Editing a Nanobody Against a MoaD/ThiS Family Protein

The target is a bacterial MoaD/ThiS family protein, possibly one domain of it: MGKHPTHTIPITVRFITIMQSYSGQREIQMDLPHDPNQAIEIIIDKFHIPWKGNLEKRARIFINKKFSNAFIKSGERLNADDVIAFIPISGGG
The starting nanobody, numbered sequentially from its first residue: QVQLVESGGGSVQAGGSLRLSCAASGSTEYTSVMGWFRQAPGKEREGVAALWTDSGSTYYANSVKGRFTVSLDNAKNTVYLQMNSLKPEDTALYYCAAGWNEDEDTFEPEDVMNWGQGTQVTVSA

The predicted pose of the binder on its target:
Amino acid sequence: MGKHPTHTIPITVRFITIMQSYSGQREIQMDLPHDPNQAIEIIIDKFHIPWKGNLEKRARIFINKKFSNAFIKSGERLNADDVIAFIPISGGG
Amino acid sequence: QVQLVESGGGSVQAGGSLRLSCAASGSTEYTSVMGWFRQAPGKEREGVAALWTDSGSTYYANSVKGRFTVSLDNAKNTVYLQMNSLKPEDTALYYCAAGWNEDEDTFEPEDVMNWGQGTQVTVSA
Repeated sequence: MGKHPTHTIPITVRFITIMQSYSGQREIQMDLPHDPNQAIEIIIDKFHIPWKGNLEKRARIFINKKFSNAFIKSGERLNADDVIAFIPISGGG
Repeated sequence: QVQLVESGGGSVQAGGSLRLSCAASGSTEYTSVMGWFRQAPGKEREGVAALWTDSGSTYYANSVKGRFTVSLDNAKNTVYLQMNSLKPEDTALYYCAAGWNEDEDTFEPEDVMNWGQGTQVTVSA
């Protein structure tokens, strides 16, 4: 079957602090598929976020109140009004 | 984002005590755990103690159990590390950290979202 999603839901996407430089906004609403991997890929592609091999070492993605990898590992799917947040790691390390 | 400022480091003889403080300010929206890491010269940064802010659960590295106590003053948004019976091997740069770990099992560097600048603890033989 094709890789284009046929069902999308409204998701809140947040860009915390310096992450706003990629989207120009702190928070936007996007219609995204229920699959969290696909949803994240769409966000990364839309805003040209240099995630793989770059930002992923200096930032994290949360889905609601879980790290994205934990959310995905749990087998959960996205629901309307769920939140995906891109958050920088900060401080002395 | 949360900002963390450590204080209380210093030099002490073996068997002595020190109390580290870490004042937190800013948003704690993405903070479920706060605690302490340390890094000795030539070694990797390791978790020392952690406290989960909702449940009050704690974690301690085996090397410090019974000697170190982590606690939180919610009114001041300040986490403390009481270090008793200090040993020369406790000598390190100590970092306050805030992070997220839903399993409440350990506090690892990959769980950290925010680091303090570090405070030096030196324990003389």
The structures and effects described here are all computed by a structure prediction model, and real binding may turn out differently.

Trial 1. The starting design serves as the first reference. Its Y30, in the first binding loop (CDR1), lies against F62 and I87 of the target, two nonpolar strand residues. Its N114, near the end of the third loop (CDR3), hydrogen-bonds to the target's S90. What happens with Y to L at position 30 and N to Y at position 114?

Prediction: the pair is predicted to strongly diminish binding, so the reference stays. The model settles on no placement for the variant, and no new contacts can be read. Leucine is nonpolar but lacks tyrosine's ring, which may leave F62 and I87 less well covered. The trial cannot say how much each edit contributes.

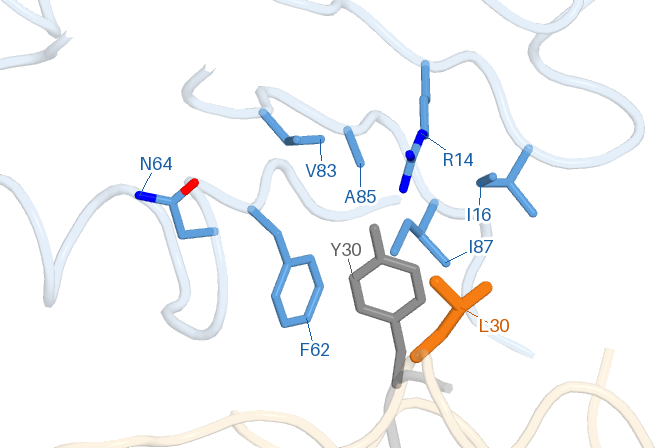
Y to L at position 30, with the old side chain in gray, the new one in orange and target residues including F62 and I87 in blue. Throughout, dashed lines are the polar contacts of just the one model drawn; the description keeps to bonds found in a majority of the models.

Trial 2. W100, in CDR3, covers the target's F62, K65 and F67, and its side chain hydrogen-bonds to the backbone of K65. V112, further along the loop, only grazes I89. How does the reference respond to W to M at position 100 and V to Y at position 112?

Prediction: this pair is predicted to diminish binding clearly, and the reference is kept. M100 still touches F62 and K65 but loses F67 and the hydrogen bond, while Y112 finds no steady contact. Elsewhere, the nanobody's E29 loses its links to K65, though Y30 gains A85. Methionine probably offers too little surface, and no aromatic ring, to replace tryptophan.

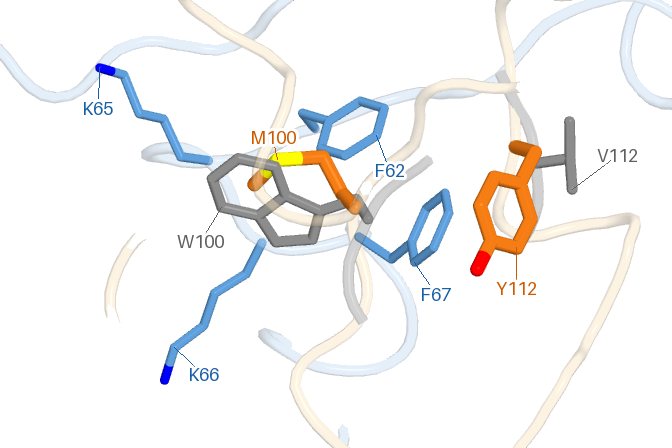
W to M at position 100 and V to Y at position 112, with target residues F62, K65, K66 and F67.

Trial 3. Suppose W100 keeps an aromatic character but shrinks: W to Y at position 100. Alongside it comes E to A at position 102, where the CDR3 glutamate rests on the target's K66. Does the smaller ring suffice?

Prediction: binding is predicted to diminish strongly, and the reference does not change. The variant has no reliable modelled position. Tyrosine can still form hydrogen bonds, so the lost ring area over F62 and F67 is a plausible cause. Removing the negative charge near K66 may also matter, and the two effects are not separated.

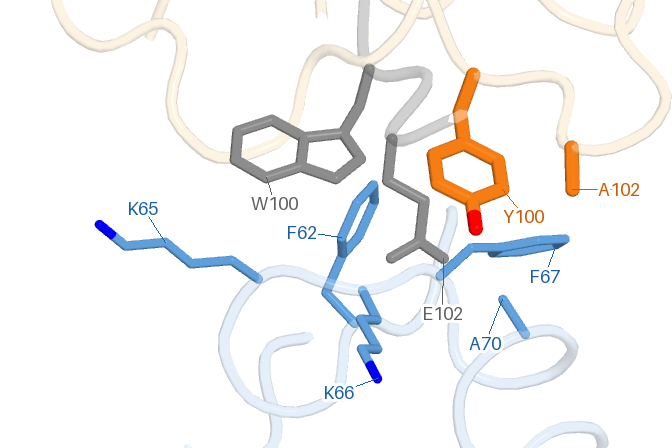
W to Y at position 100 and E to A at position 102, near target residues F62, K65, K66, F67 and A70.

Trial 4. E29, in CDR1, forms salt bridges with the target's R14 and K65, and its backbone hydrogen-bonds to K65. What follows from E to P at position 29, together with V to A at position 112, where the valine just brushes I89?

Prediction: the two edits are predicted to diminish binding strongly, leaving the reference as it was. No dependable pose emerges. Proline is rigid and may hold CDR1 in an unsuitable shape. The alanine removes only a slight contact, but its share is not tested separately.

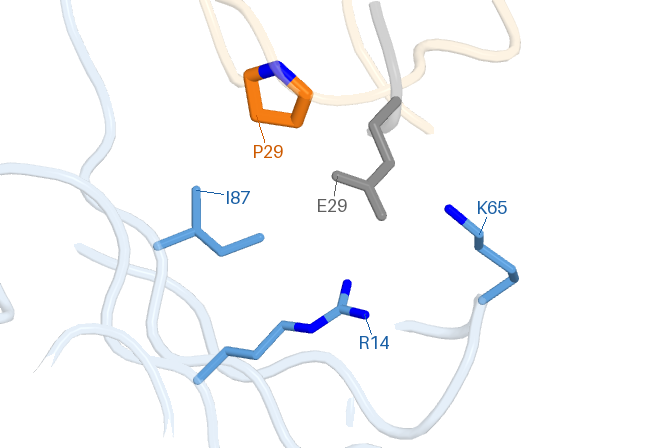
E to P at position 29, laid onto the earlier design's pose, with target residues R14, K65 and I87.

Trial 5. Two CDR3 positions change here: D to S at position 111, where the aspartate only skims the target's F67, and N to H at position 114, where the asparagine hydrogen-bonds to S90. Can histidine, also polar, stand in for asparagine?

Prediction: a strong loss is expected, as the pair is predicted to diminish binding, and the reference remains. The model cannot place the variant with confidence. Histidine is bulkier than asparagine and may not fit the same spot beside S90. D111 has little contact to lose, yet the serine cannot be ruled out as a contributor.

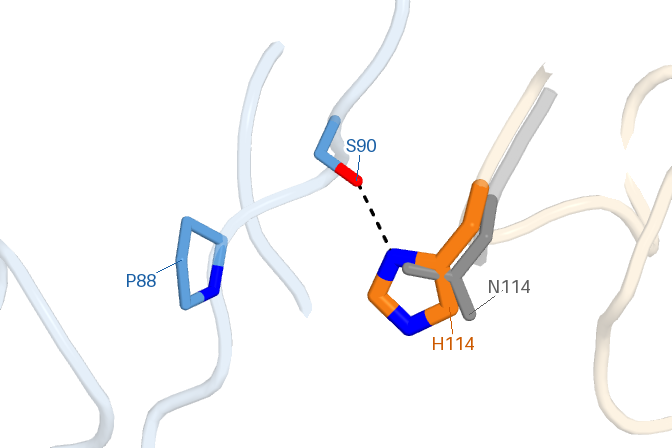
N to H at position 114, with target residues P88 and S90.

Trial 6. Both edits shorten an acid while keeping its charge: E to D at position 29 and E to D at position 102. In the reference, E29 bridges to the target's R14 and K65, and E102 rests on K66. What does one carbon less do at each site?

Prediction: the pair is predicted to boost binding, so both edits are carried forward into a new reference. Oddly, the direct contacts shrink: D29 just touches K65, and D102 just touches A70. Meanwhile W100 gains K66 and A70 while giving up its packing on K65, and M113 in CDR3 gains I89. The shorter acids may let these larger side chains settle better, but the credit cannot be divided.

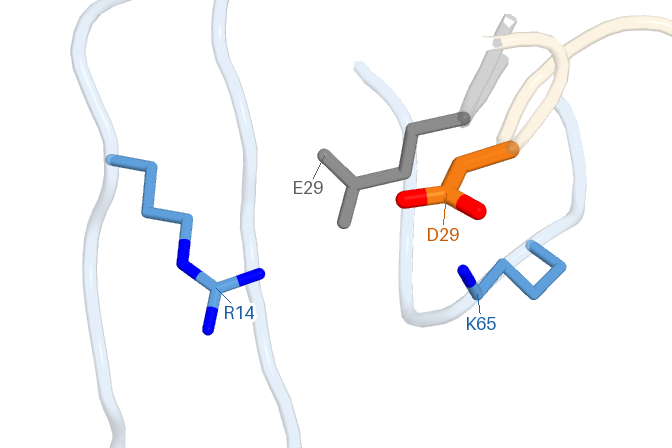
E to D at position 29, with target residues R14 and K65.

Trial 7. Now D102 of the new reference, lightly touching the target's A70, changes by D to Y. V112, lightly touching I89, changes by V to P. Is there room here for a large ring and a rigid residue?

Prediction: the combination is predicted to diminish binding strongly, and the reference holds. The variant's position is left unresolved. The old contacts are too light to explain so large a drop. Proline's stiffness within CDR3 is one possible cause, and tyrosine's bulk is another.

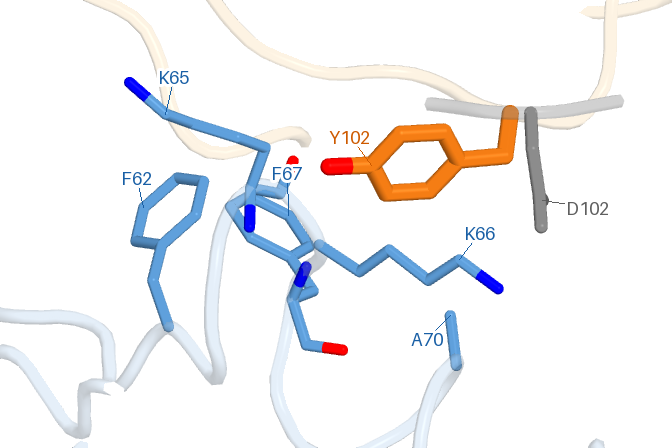
D to Y at position 102, laid onto the earlier design's pose, with target residues F62, K65, K66, F67 and A70.

Trial 8. In the reference, Y30 lies on the target's F62, A85 and I87. What if a positive charge takes its place, Y to R at position 30, while D to E at position 102 restores the starting glutamate?

Prediction: these edits are predicted to diminish binding strongly, and neither is kept. No trustworthy placement results. A charged arginine is a poor match for a nonpolar patch, and the target's R14, also positive, is nearby. The return to glutamate may add to the loss, but this trial does not isolate it.

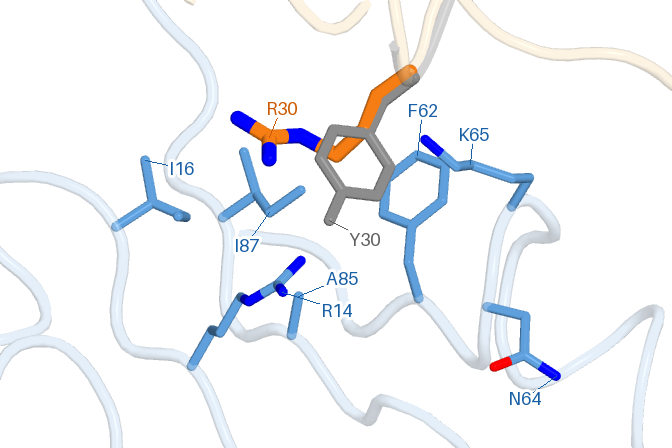
Y to R at position 30, laid onto the earlier design's pose, with target residues including R14, F62, A85 and I87.

Trial 9. A gentler change at the same CDR1 site is Y to H at position 30, which keeps a ring over the target's F62, A85 and I87. It comes with N to R at position 114, where asparagine hydrogen-bonds to S90. Is a ring of any kind enough?

Prediction: binding is predicted to diminish strongly, so the reference stands. The model gives no firm pose. Histidine's ring is smaller and more polar than tyrosine's, which probably suits the nonpolar patch less well. Arginine is also much longer than asparagine, so either edit could be responsible.

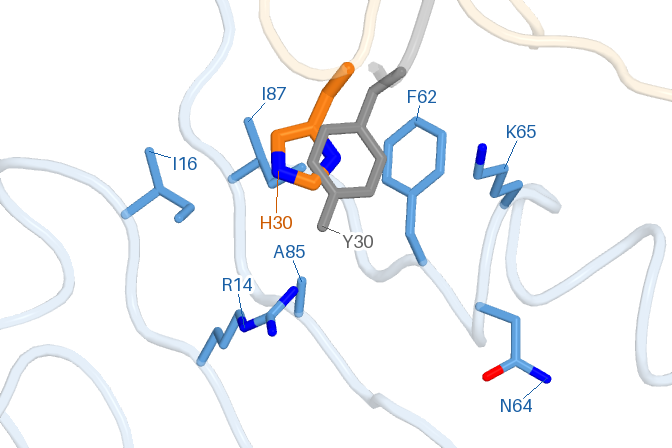
Y to H at position 30, with target residues including R14, F62, A85 and I87.

Trial 10. W100 now covers the target's F62, K66, F67 and A70 and hydrogen-bonds to the backbone of K65. M113 touches R60, F62, F67, I87 and I89, and its backbone pairs with that of S90. What do W to Y at position 100 and M to F at position 113 do together?

Prediction: the two are predicted to diminish binding strongly, and the reference is unchanged. Again the variant lacks a confident position. Phenylalanine is nonpolar but stiffer than methionine, so it may not reach all five neighbors. The smaller ring at position 100 may cost contact as well.

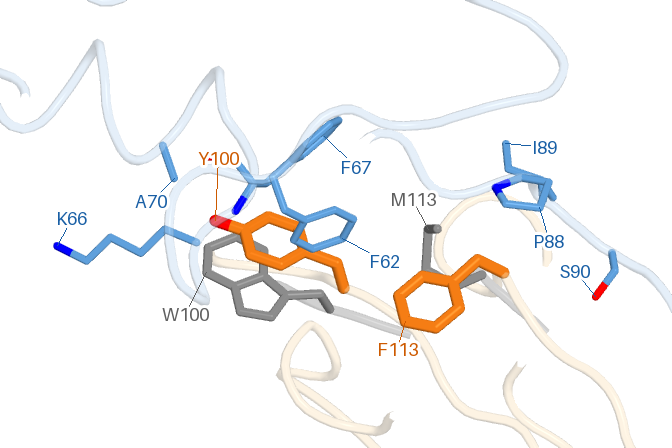
W to Y at position 100 and M to F at position 113, with target residues including F62, F67, A70 and I89.

Trial 11. Y to F at position 30 removes only a hydroxyl from the ring over the target's F62, A85 and I87. W to L at position 100 removes the whole ring system over F62, K66, F67 and A70. How does the pair fare?

Prediction: it is predicted to diminish binding strongly, and the reference remains in place. The model reaches no clear answer on where the variant sits. Leucine can neither offer an aromatic face nor make tryptophan's side-chain hydrogen bond, which likely hurts. What the phenylalanine does is hidden by the larger change.

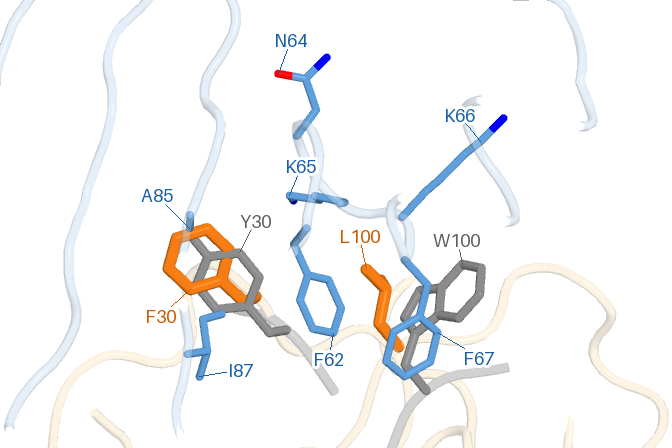
Y to F at position 30 and W to L at position 100, with target residues including F62, K66, F67 and I87.

Trial 12. Y to F at position 30 returns, now with S to D at position 55. That serine is in the second loop (CDR2) and has no steady contact with the target. Does the hydroxyl of Y30 matter?

Prediction: the pair is predicted to diminish binding strongly, and the reference is retained. No pose can be relied on. The hydroxyl may matter, but the reference shows no hydrogen bond from it to the target, and the added charge at position 55 could also be harmful. The contacts do not settle the question.

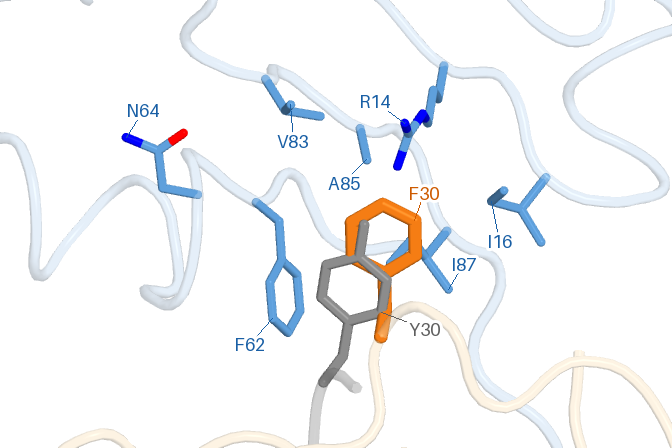
Y to F at position 30, with target residues including R14, F62, A85 and I87.

Trial 13. Two lightly used acids are replaced by larger, uncharged residues. D to Y at position 29 changes a CDR1 residue that grazes the target's K65, and D to I at position 111 changes a CDR3 residue that grazes F67. Is more surface worth more than charge?

Prediction: the pair is predicted to boost binding, and both edits join the reference. Y29 now lies against K65, I111 lies against F67, and Q1, at the nanobody's first position, gains I16. Greater nonpolar surface probably helps, since even lysine has a long carbon chain for a ring to cover. The gain belongs to the two edits jointly.

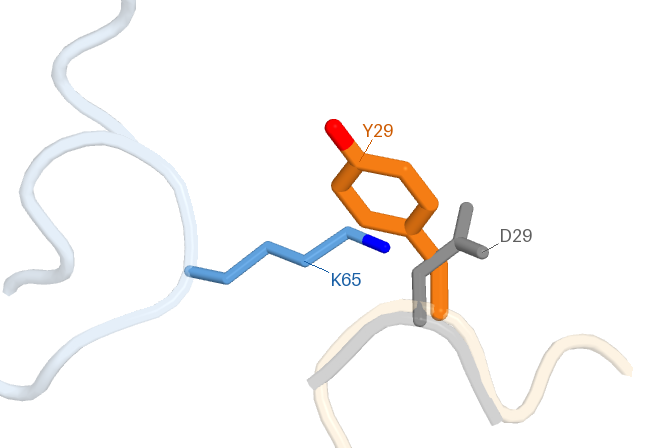
D to Y at position 29, with target residue K65.

Trial 14. What if position 29 goes back, Y to D, giving up its packing on the target's K65, while M to F at position 113 alters the residue that touches R60, F62, F67, I87 and I89?

Prediction: this is predicted to diminish binding strongly, and the reference keeps Y29 and M113. The variant cannot be placed reliably. Losing the tyrosine's surface over K65 may contribute, as may phenylalanine's poorer fit among M113's neighbors. The trial does not tell them apart.

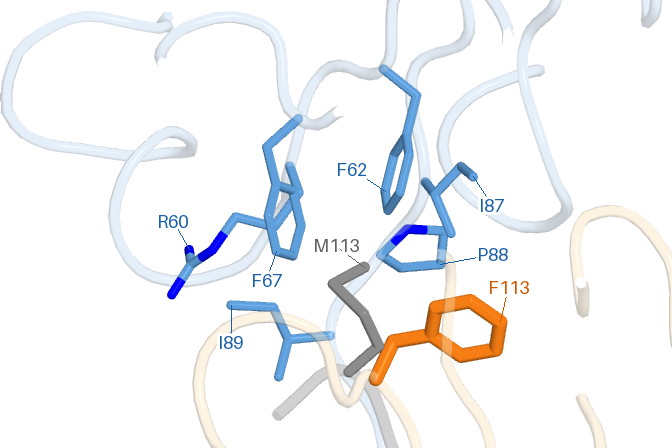
M to F at position 113, with target residues R60, F62, F67, I87, P88 and I89.

Trial 15. In the current reference, Y30 also hydrogen-bonds to the target's R14, besides covering F62, A85 and I87. Consider Y to N at position 30 and N to L at position 114, where the asparagine bonds to S90. Is polarity alone, or bulk alone, sufficient?

Prediction: the edits are predicted to diminish binding strongly, so the reference is not replaced. The model finds no stable arrangement. Asparagine lacks the ring for the nonpolar patch, and leucine's side chain cannot hydrogen-bond to S90. Each edit thus removes something plausible, though their shares are unknown.

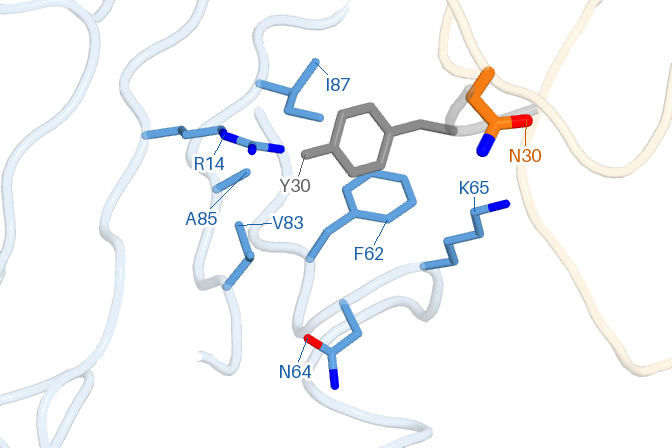
Y to N at position 30, laid onto the earlier design's pose, with target residues including R14, F62, A85 and I87.

Trial 16. Y to V at position 30 puts a small nonpolar residue where the tyrosine meets the target's R14, F62, A85 and I87. I to L at position 111 swaps one nonpolar side chain for another of equal size but different branching, beside F67. Does nonpolar character carry the day?

Prediction: the pair is predicted to diminish binding strongly, and the reference stands. Its modelled position is too uncertain to read. Valine is much smaller than tyrosine and cannot hydrogen-bond to R14, a likely cost. The subtler leucine edit remains unjudged.

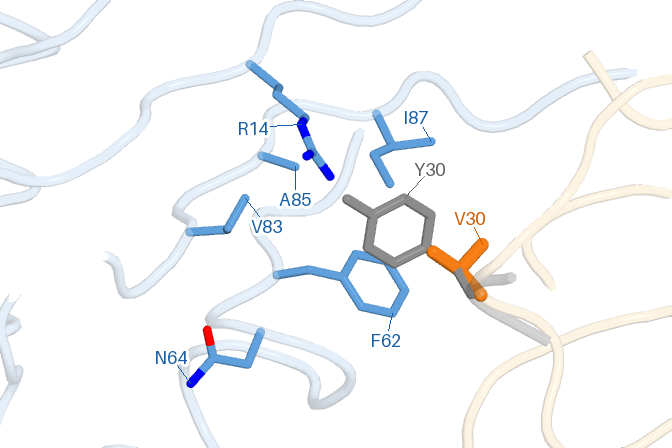
Y to V at position 30, laid onto the earlier design's pose, with target residues including R14, F62, A85 and I87.

Trial 17. W to Q at position 100 trades the large ring over the target's F62, K66, F67 and A70 for a polar chain that can still hydrogen-bond. M to F at position 113 accompanies it. Can hydrogen bonding make up for the ring?

Prediction: the pair is predicted to diminish binding strongly, and the reference is kept. This time the contacts can be read. Q100 touches F62, K65, K66 and F67 and bonds to the backbone of F67, but loses A70. F113 keeps F62, F67 and the backbone pairing with S90, but loses R60, I87 and I89, and I111 loses F67. The likely reason is reduced nonpolar contact.

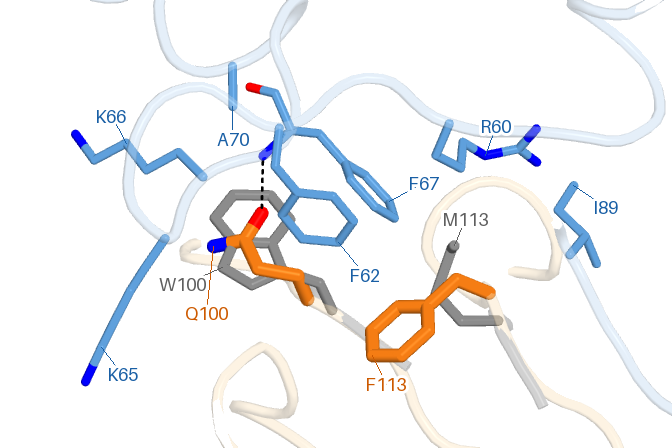
M to F at position 113 and W to Q at position 100, with target residues including R60, F62, F67, A70 and I89.

Trial 18. Y to R at position 30 is tried on the current reference, where the tyrosine bonds to the target's R14 and covers F62, A85 and I87. With it comes D to P at position 102, beside A70. What changes?

Prediction: the edits are predicted to diminish binding strongly, and neither is adopted. No settled pose appears. Arginine's positive charge is ill suited to the nonpolar patch and to nearby R14, while proline may stiffen CDR3. The contributions stay entangled.

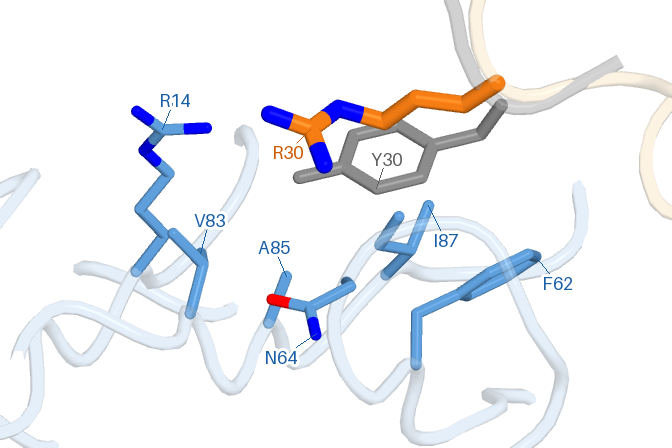
Y to R at position 30, laid onto the earlier design's pose, with target residues including R14, F62, A85 and I87.

The best design overall is the reference set in trial 13. It differs from the start by E to Y at position 29, E to D at position 102 and D to I at position 111, and is predicted to bind far better than the start.

The final nanobody: QVQLVESGGGSVQAGGSLRLSCAASGSTYYTSVMGWFRQAPGKEREGVAALWTDSGSTYYANSVKGRFTVSLDNAKNTVYLQMNSLKPEDTALYYCAAGWNDDEDTFEPEIVMNWGQGTQVTVSA

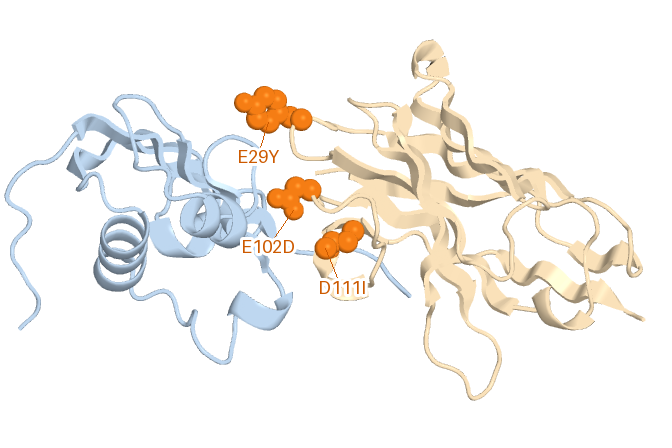
The whole final complex, with the target in pale blue, the nanobody in pale orange and the side chains that differ from the start as orange spheres.

What does this target want from a binder? The predictions favor a broad aromatic and nonpolar surface, fixed at its edge by a few hydrogen bonds. At position 30, keep tyrosine over F62, A85 and I87; L, R, H, F, N and V all accompany strong predicted losses, always with a second edit. At position 100, keep tryptophan: M, Y, L and Q all come with losses, so neither a smaller ring nor a hydrogen bond alone seems enough. At position 113, keep flexible methionine rather than phenylalanine. At position 114, keep compact, polar asparagine beside S90; Y, H, R and L all appear in losing pairs.

At position 29, tyrosine over K65 is favored, and proline is best avoided. At position 111, isoleucine against F67 is favored. At position 102, a short aspartate is favored, though its own contact is slight. These three gains came in pairs, so each one's share is uncertain. The predictions also advise against a positive charge at position 30 and give no support for changing V112, although no edit there was tested alone.